# Reading the Interface Between a Helical Minibinder and Mannose PTS EIIA

## The surface under the binder

The binder covers a patch of mixed character. Target helices supply Pro41 and Lys42 on one side, and Phe73, Asn74, Val75, Ala77, Gln78, Val81 and Lys82 along another stretch. Loops add Pro37, Glu38, Glu39 and Asp40, the glycines Gly69 and Gly70, and Phe68, while His9 sits on a strand. Greasy spots, two lysines and an acidic loop therefore lie close together. The target is the EIIA part of the mannose phosphotransferase system (PTS) from Pediococcus, a system bacteria use to import sugars.

Target sequence: MIAYIVASHGEFSESILEASWELFGKQEKVVSVTLKPEEDPKDLLADYQTALKKFDENDQVIFLVDLFGGTPFNVAAQIVVKHSEQMALVAGLNLAMLGEAYVVRDQPLTDAVFRLEQSAKSAVRHLQVPDEVKGDD

The binder is a small three-helix protein of 68 residues. Helices 1 and 3 face the target; helix 2 lies behind them.

Starting binder sequence: SLAEIILAFVEQLLEAEDEELREIAEEMIEEVEEADAAGDEEEVERVFDEGMERYLNRDSEYEREHFQ

Here is the predicted structure of the unmutated complex.
Amino acid sequence: MIAYIVASHGEFSESILEASWELFGKQEKVVSVTLKPEEDPKDLLADYQTALKKFDENDQVIFLVDLFGGTPFNVAAQIVVKHSEQMALVAGLNLAMLGEAYVVRDQPLTDAVFRLEQSAKSAVRHLQVPDEVKGDD
Amino acid sequence: SLAEIILAFVEQLLEAEDEELREIAEEMIEEVEEADAAGDEEEVERVFDEGMERYLNRDSEYEREHFQ
Repeated sequence: MIAYIVASHGEFSESILEASWELFGKQEKVVSVTLKPEEDPKDLLADYQTALKKFDENDQVIFLVDLFGGTPFNVAAQIVVKHSEQMALVAGLNLAMLGEAYVVRDQPLTDAVFRLEQSAKSAVRHLQVPDEVKGDD
Repeated sequence: SLAEIILAFVEQLLEAEDEELREIAEEMIEEVEEADAAGDEEEVERVFDEGMERYLNRDSEYEREHFQ
């Protein structure tokens, strides 16, 4: 089963989890971790390790983080690269990604990651106005 | 291999804006490549962990200076 660690600068991870539960229902094996302004990377690493202990040994884990290359990402990468067959890391967390996370929990890790990325990207759209005509030419 | 996965990740750290962060990433690449050439996976993991400690400590200082 796929478990999730949802991490961010500040309280974004906690807030987006709460929003996701209103829309999709409460989910098991989903833990939020926050990076507070005064914390250093060792504090965050310890928080990730504590979150991992809440899961079963055979669970796969995907880290869902706010920013590619930020501190939550790089600390998670330090863990994930050592457990690449059991763990994955995806940046660019949004509500669509999280909703898809709840649907793909029984899938192979690589398939789940692909669907998470596609769902997150597909949700970022601009409202198009009618004065442009696509495909008429 | 573990070394190939680690190097793929560490190479993206070379895109850091801070020069000191880029220097740390370059040192990590060199150390991981040396350990890998010696066939010592435990040493690969050790030098990666030590390098990430240096990188993350500097990175958190950089973030505080520019985003707080």

In the starting model, the binder's Ile5, Ile6 and Phe9 on helix 1 meet the target's Val81, Asn74 and Ala77, and Gln12 reaches Phe68. On helix 3, Glu45 and Asp49 pair with Lys82, Glu53 pairs with Lys42, Phe48 and Met52 cover Gln78 and its neighbors, and Leu56 sits among Pro41, Asn74 and Val75. Further along, Ser60 touches Pro41, Glu63 bonds to Thr71, and Arg64 bonds to the backbone of Glu39.

All structures and binding outcomes here are computed, and none has been tested at the bench. Each variant below is compared with the incumbent, the best design up to that point.

## Helix 3 and the target's lysines

The sequence containing Phe48Val + Glu53Gln + Asp59Asn is predicted to bind the target far more loosely than the starting design. In the incumbent, Phe48 covers Gln78, Val81 and Lys82 of the target, Glu53 pairs with Lys42, and Asp59 only grazes Thr71 and Asn74. The model gives the variant no trustworthy placement, so there are no new contacts to read. Losing the charge that faces Lys42 may contribute, but the three swaps cannot be separated. The incumbent stays.

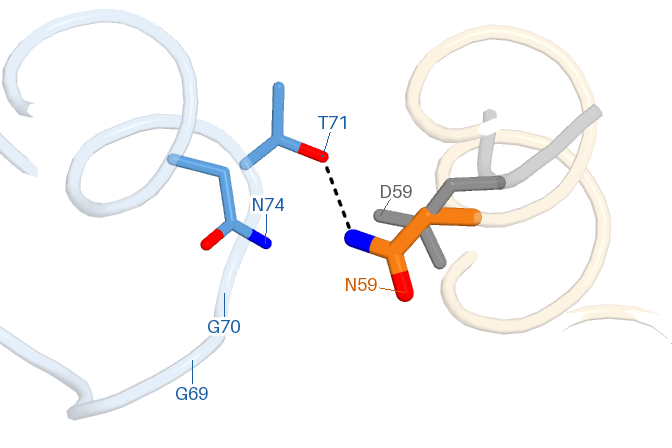
Close-up of Asp59Asn near the target's Gly69, Gly70, Thr71 and Asn74, with the old side chain in gray, the new one in orange and the target's residues in blue. Only one of the repeated predictions is pictured each time, with dashes for its possible hydrogen bonds; only those that persist from model to model count as bonds in the text.

The Leu13Pro + Asp49Lys variant's affinity probably sinks far below the running best. Leu13, on helix 1, had only a glancing contact with the target's Asn74, whereas Asp49 formed a salt bridge with Lys82. Again the model finds no dependable pose. Two hazards arrive together, a proline within a helix and a lysine facing a lysine, and this variant cannot say which matters more. The starting design remains the incumbent.

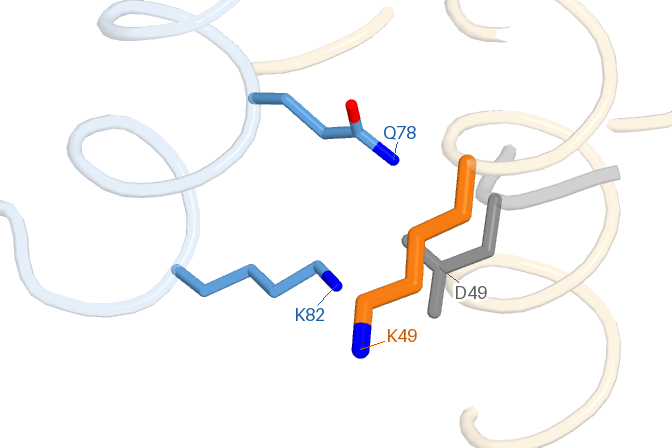
Close-up of Asp49Lys, laid onto the earlier design's pose, beside the target's Gln78 and Lys82.

The thing to know about Ile5Val + Asp49Ala is that it is predicted to weaken the interaction with the target. Val5 still rests against the target's Val81 and also reaches Ser84. Ala49, however, has no lasting contact where Asp49 had paired with Lys82. Nearby, Phe48 loses its hold on Lys82, and Glu53 no longer lies against Lys42. The missing negative charge opposite Lys82 is the likeliest reason, though the swaps came as a pair. The incumbent is unchanged.

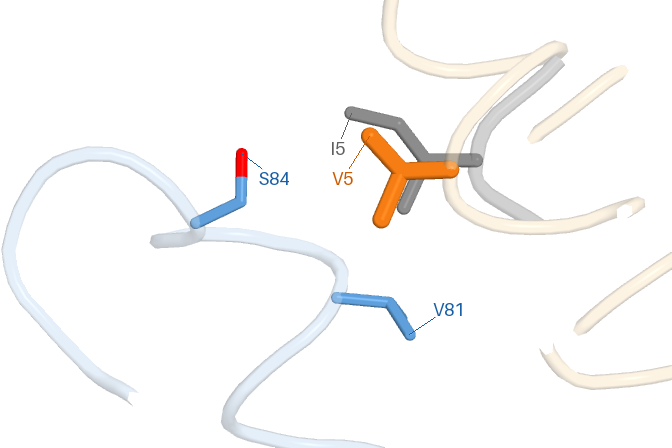
Close-up of Ile5Val beside the target's Val81 and Ser84.

The sequence containing Phe48Glu + Ser60Met is predicted to bind the target far more loosely. Phe48 had spread over the target's Gln78, Val81 and Lys82, and Ser60 had touched Pro41. No reliable pose emerges for the variant. Glutamate could in principle attract Lys82, but it gives up the nonpolar surface that phenylalanine offers Val81, which may be the costlier change. What Met60 does by itself remains open, and the starting design is still the one to beat.

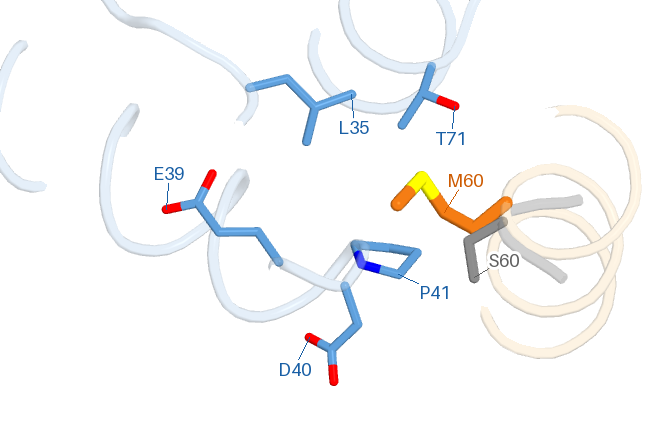
Close-up of Ser60Met near the target's Leu35, Glu39, Asp40, Pro41 and Thr71.

## Around Asn74 and the neighboring loops

The Phe9Tyr + Gln12Thr variant's affinity probably rises above the running best. Phe9 sat against the target's Asn74 and Ala77. Tyr9 keeps both, adds Phe73 and Val81, and forms a hydrogen bond to Asn74. Thr12 stays against Phe68, as Gln12 did, while Glu53 loses its packing against Lys42. A ring that also carries a polar hydroxyl seems well matched to this mixed spot, although Thr12 may share the credit. Both swaps are carried forward.

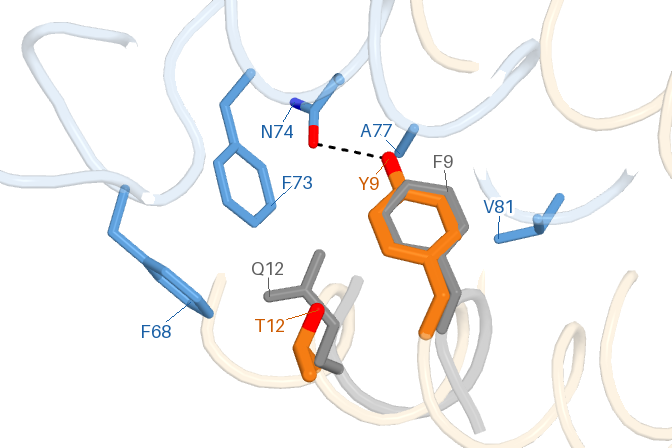
Close-up of Phe9Tyr and Gln12Thr among the target's Phe68, Phe73, Asn74, Ala77 and Val81.

The thing to know about Arg64Tyr is that it is predicted to weaken the interaction with the target. Arg64 lies near the end of helix 3 and, in this incumbent, lightly touches the target's Pro37, Glu38 and Glu39. Tyr64 keeps no lasting contact there. Arginine's positive charge probably suits this acidic loop better than a neutral ring does. The incumbent keeps Arg64.

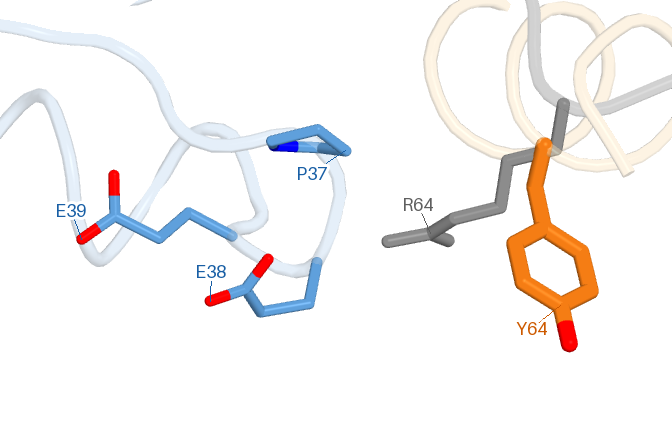
Close-up of Arg64Tyr beside the target's Pro37, Glu38 and Glu39.

The sequence containing Leu13Met is predicted to bind the target with unchanged tightness. Leu13 made only a marginal contact with the target's Asn74, and Met13 makes none that lasts. Elsewhere in the model, Met52 now meets Asn74, Asp59 bonds to Thr71 and Ser60 touches Pro41, yet these gains bring no predicted benefit. Exchanging one nonpolar side chain for another at the edge of the interface seems to matter little. The swap is not adopted.

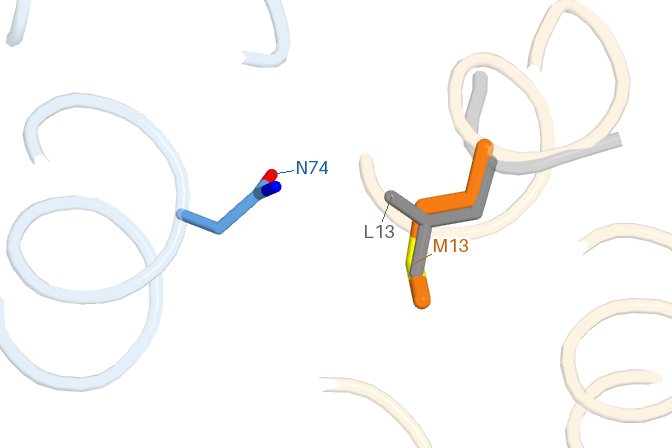
Close-up of Leu13Met near the target's Asn74.

The Asp59Asn variant's affinity probably rises above the running best. This swap appeared in the first variant alongside two others; here it stands alone. Asp59 grazed the target's Thr71 and Asn74. Asn59 is also only lightly engaged, but it touches Gly69 and Gly70 as well, and Ser60 now settles against Pro41. Removing a negative charge while keeping a polar group may help, though such faint contacts do not prove it. Asn59 joins the incumbent.

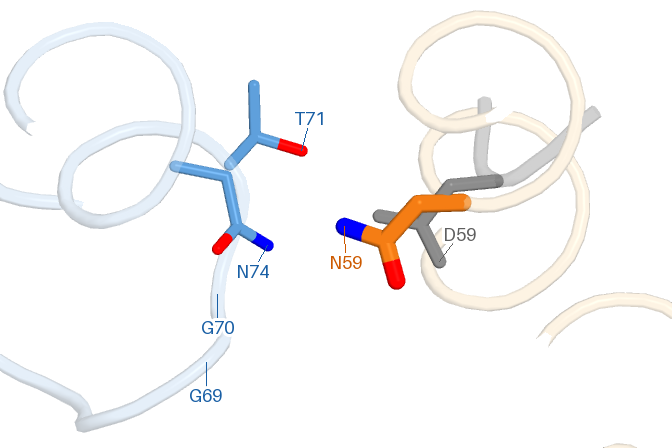
Close-up of Asp59Asn beside the target's Gly69, Gly70, Thr71 and Asn74.

## The middle and far end of helix 3

The thing to know about Met52Lys is that it is predicted to weaken the interaction with the target severely. In the incumbent, Met52 lies against the target's Asn74 and Gln78. Lys52 loses Asn74 and retains only a slight touch on Gln78. A charged side chain probably makes a poor substitute for methionine's nonpolar contact here. Met52 stays.

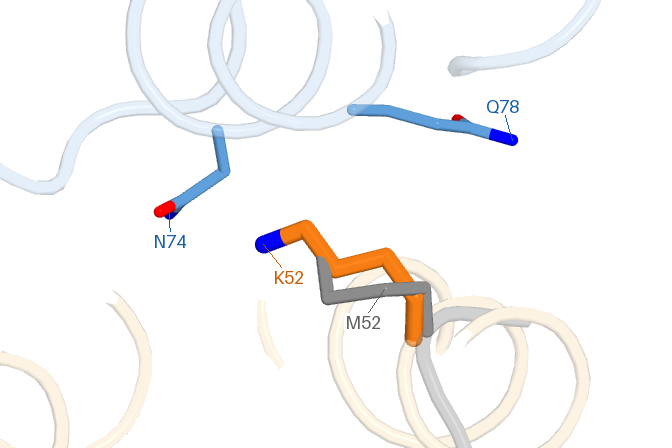
Close-up of Met52Lys beside the target's Asn74 and Gln78.

The sequence containing Tyr9Phe is predicted to bind the target more loosely. This restores the original residue at position 9 while leaving Thr12 and Asn59 in place. Phe9 still covers the target's Asn74, Ala77 and Val81, and even touches Phe73, but the hydrogen bond to Asn74 is gone. Since the two side chains differ only by a hydroxyl, that lost bond is the natural suspect. The comparison supports Tyr9 as a real contributor to the earlier predicted gain, and the incumbent retains it.

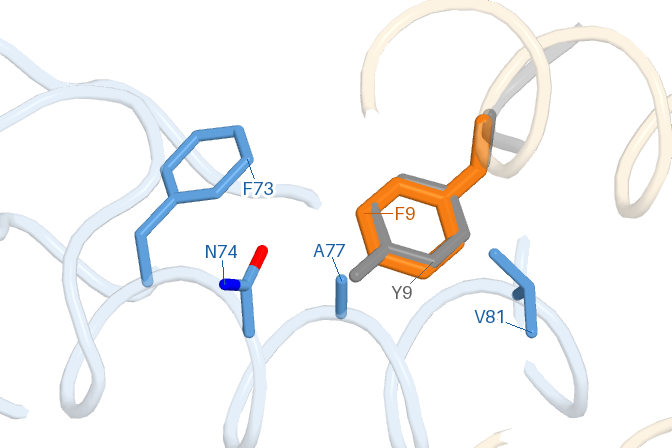
Close-up of Tyr9Phe among the target's Phe73, Asn74, Ala77 and Val81.

The Glu63Met + Phe67Tyr variant's affinity probably sinks far below the running best. Glu63 is busy in the incumbent: its side chain bonds to the target's His9 and Thr71, including the backbone of Thr71, and lies against both residues. Met63 has no lasting contact. The binder's Phe67 had merely brushed the target's Leu67, and Tyr67 loses even that. Leu56 also lets go of Asn74, and Ser60 of Pro41. Methionine cannot replace glutamate's hydrogen bonds, a plausible reason, but the pair leaves the shares unsettled. Neither swap is kept.

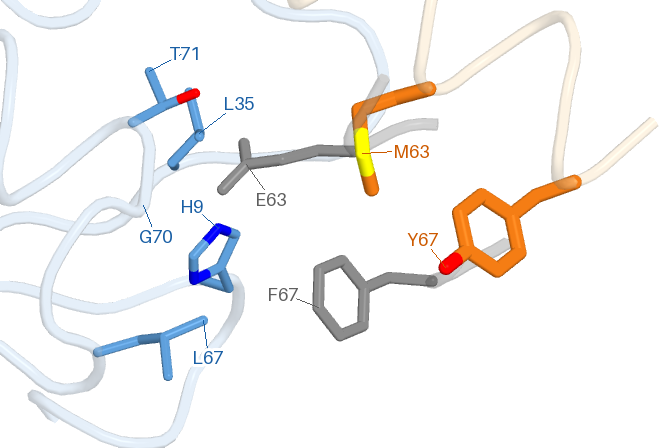
Close-up of Glu63Met and Phe67Tyr near the target's His9, Leu35, Leu67, Gly70 and Thr71.

The thing to know about Asp49Leu is that it is predicted to weaken the interaction with the target. Here position 49 changes alone. The salt bridge from Asp49 to the target's Lys82 disappears, Leu49 finds no lasting partner, and Phe48 loses its contact with Lys82 too. Leucine has no charge to offer the lysine, which probably explains the drop. Asp49 remains in the incumbent.

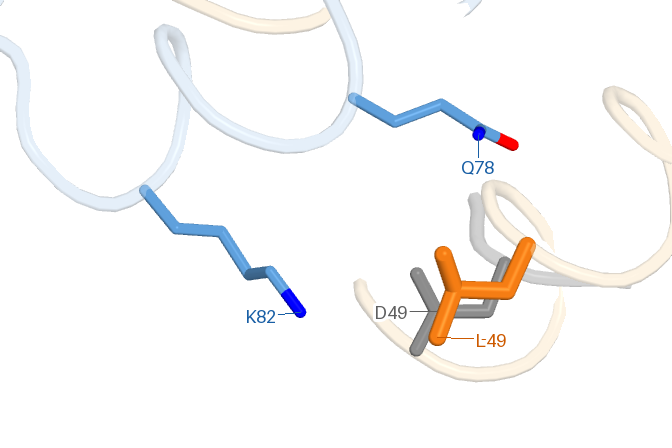
Close-up of Asp49Leu beside the target's Gln78 and Lys82.

The sequence containing Leu56Arg is predicted to bind the target far more loosely. Leu56 nestles among the target's Pro41, Asn74 and Val75. Arg56 keeps Pro41, loses the other two and bonds to Gln78, while Asp49 gains a hydrogen bond to Gln78 as well. These new polar links do not make up the difference in the prediction, perhaps because a charged side chain replaces a nonpolar one beside Pro41 and Val75. Leu56 stays.

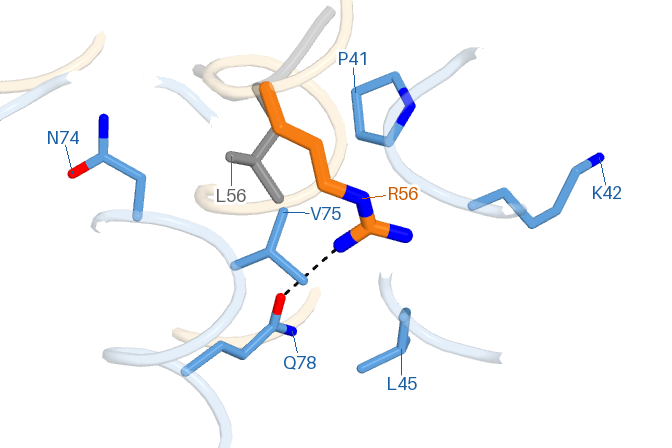
Close-up of Leu56Arg among the target's Pro41, Lys42, Leu45, Asn74, Val75 and Gln78.

The Glu63Leu variant's affinity probably sinks far below the running best. With Phe67 untouched this time, the effect belongs to position 63. Leu63 has none of the hydrogen bonds that Glu63 makes to the target's His9 and Thr71, and no steady contact in their place; Ser60 also drifts off Pro41. A nonpolar side chain cannot answer these polar partners, which is the likely reason. The incumbent keeps Glu63.

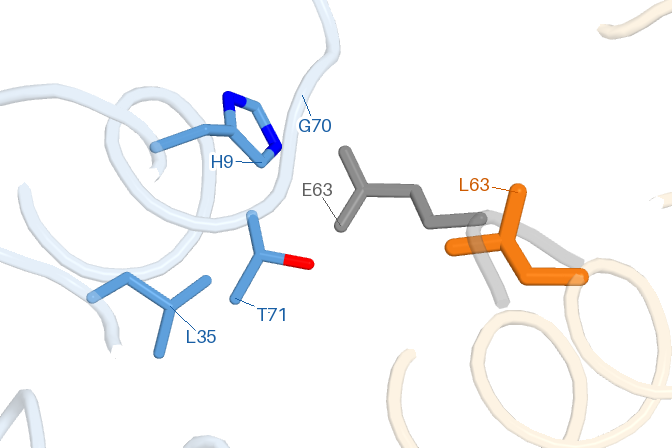
Close-up of Glu63Leu near the target's His9, Leu35, Gly70 and Thr71.

## Pro41 and the positions facing away

The thing to know about Val10Leu + Glu31Ala + Ser60Val is that it is predicted to strengthen the interaction with the target. Positions 10 and 31, on helices 1 and 2, have no lasting contact with the target before or after. Val60 rests against the target's Pro41, as Ser60 did, and nearby Asn59 gains a hydrogen bond to Asn74. Nonpolar valine may suit proline better than serine does, but the three swaps were never tried apart. All three enter the incumbent.

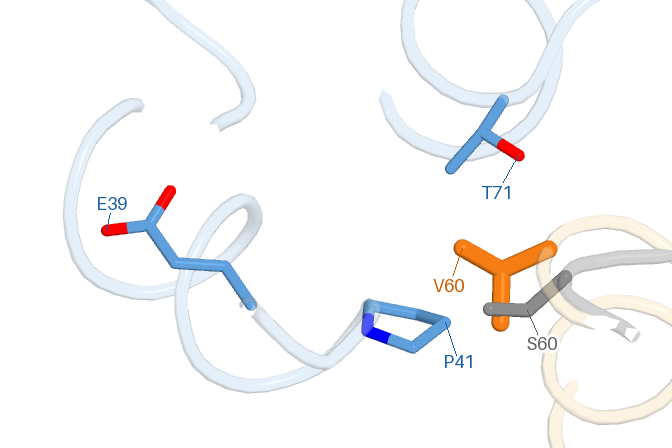
Close-up of Ser60Val near the target's Glu39, Pro41 and Thr71.

The sequence containing Ala8Gly + Met28Ile is predicted to bind the target with unchanged tightness. Neither position, one on helix 1 and the other on helix 2, has a steady contact with the target in either design. With no interface contact at stake, a flat result is unsurprising. The incumbent stands.

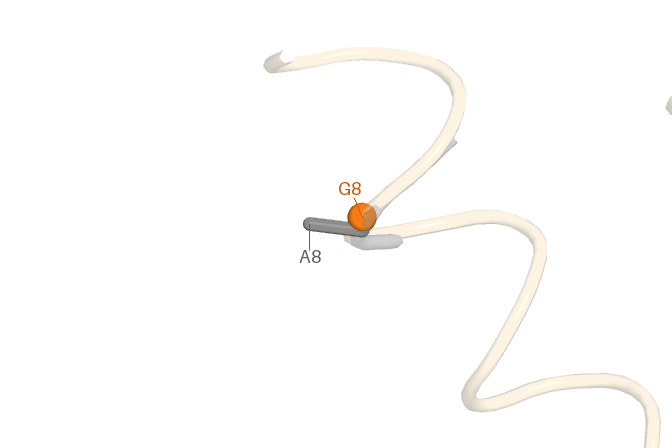
Close-up of Ala8Gly, with no target residue near enough to be drawn.

## Both contact helices together

The Glu53Asp + Arg64Tyr variant's affinity probably sinks below the running best. Glu53 forms a salt bridge with the target's Lys42; Asp53 has the same charge on a shorter side chain and makes no lasting contact. Arg64 bonds to the backbone of Pro37, Glu38 and Glu39, while Tyr64 only skims Pro37 and Glu38. Arg64Tyr was already predicted to be harmful alone, so it could account for the drop, and the cost of Asp53 stays uncertain. Neither swap is adopted.

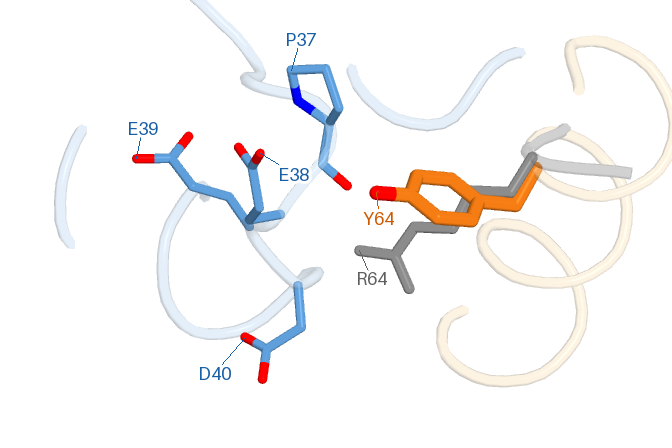
Close-up of Arg64Tyr beside the target's Pro37, Glu38, Glu39 and Asp40.

The thing to know about Ile5Thr + Glu42Ala + Glu45Ile is that it is predicted to leave the interaction with the target alone. Thr5 still rests against the target's Val81, and position 42 touches nothing in either design. Ile45 gives up the salt bridge to Lys82 and barely meets it. Asp49 also pairs with Lys82 in the incumbent, which may make Glu45 less essential, although offsetting effects among the swaps are possible. The incumbent does not change.

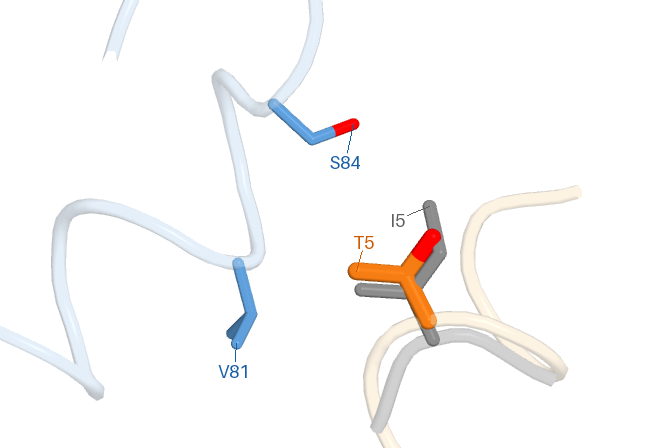
Close-up of Ile5Thr beside the target's Val81 and Ser84.

The sequence containing Tyr9Leu + Leu56Ala + Asn59Leu is predicted to bind the target more loosely. Leu9 keeps the target's Ala77 and Val81 but loses the hydrogen bond to Asn74. Ala56 retains only Pro41, letting go of Asn74 and Val75. Leu59 gives up its own bond to Asn74, though it now lies against Gly70, Thr71 and Asn74. Fewer polar links to Asn74 and a smaller side chain at 56 both fit the result, without showing which dominates. The incumbent holds.

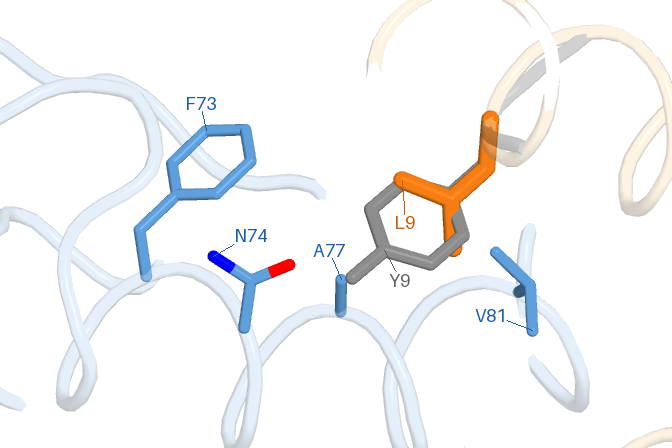
Close-up of Tyr9Leu among the target's Phe73, Asn74, Ala77 and Val81.

## The best design

The overall best is therefore the starting design with Phe9Tyr, Val10Leu, Gln12Thr, Glu31Ala, Asp59Asn and Ser60Val. It is predicted to bind far more tightly than the start.

Final binder sequence: SLAEIILAYLETLLEAEDEELREIAEEMIEAVEEADAAGDEEEVERVFDEGMERYLNRNVEYEREHFQ

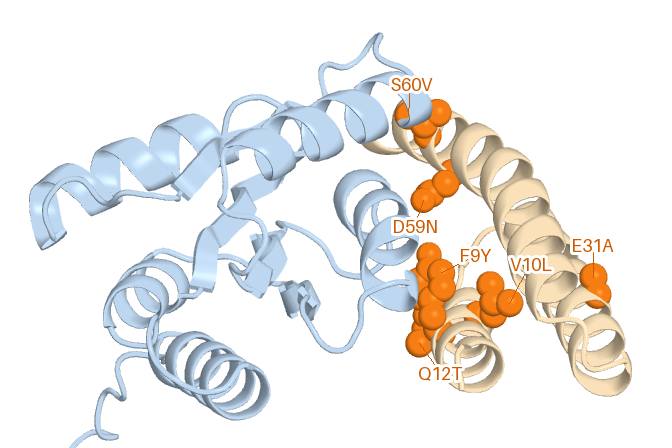
The whole final complex, with the target in pale blue, the binder in pale orange and the side chains that differ from the start as orange spheres.

## What this target wants from a binder

The predictions favor a binder that matches each part of the patch in kind. Beside Asn74, Ala77 and Val81, position 9 wants an aromatic ring with a hydroxyl: tyrosine is favored over phenylalanine, and leucine appears only in a weaker combination. Positions 52 and 56 want nonpolar side chains, since lysine at 52 and arginine at 56 are each predicted to be very costly alone. Phe48 probably belongs with them, but its replacements were always tested in company.

Charge matters where the target offers a partner. Asp49 should stay opposite Lys82, and Arg64 beside the acidic loop. Glu63 deserves particular protection, because its bonds to His9 and Thr71 have no nonpolar substitute. Glu53 looks useful against Lys42, though no variant isolates it. Glu45 may be more expendable, judging from one combined variant.

At position 59, asparagine is favored over aspartate. Valine at 60 is promising against Pro41, but its credit is shared with the swaps at 10 and 31, just as Thr12 shares credit with Tyr9. Position 13 accepts methionine, whereas proline there remains suspect. Above all, avoid putting charge where the binder makes nonpolar contact, or removing it where it faces an opposite charge. A new contact in a model is not by itself a reason to expect tighter binding.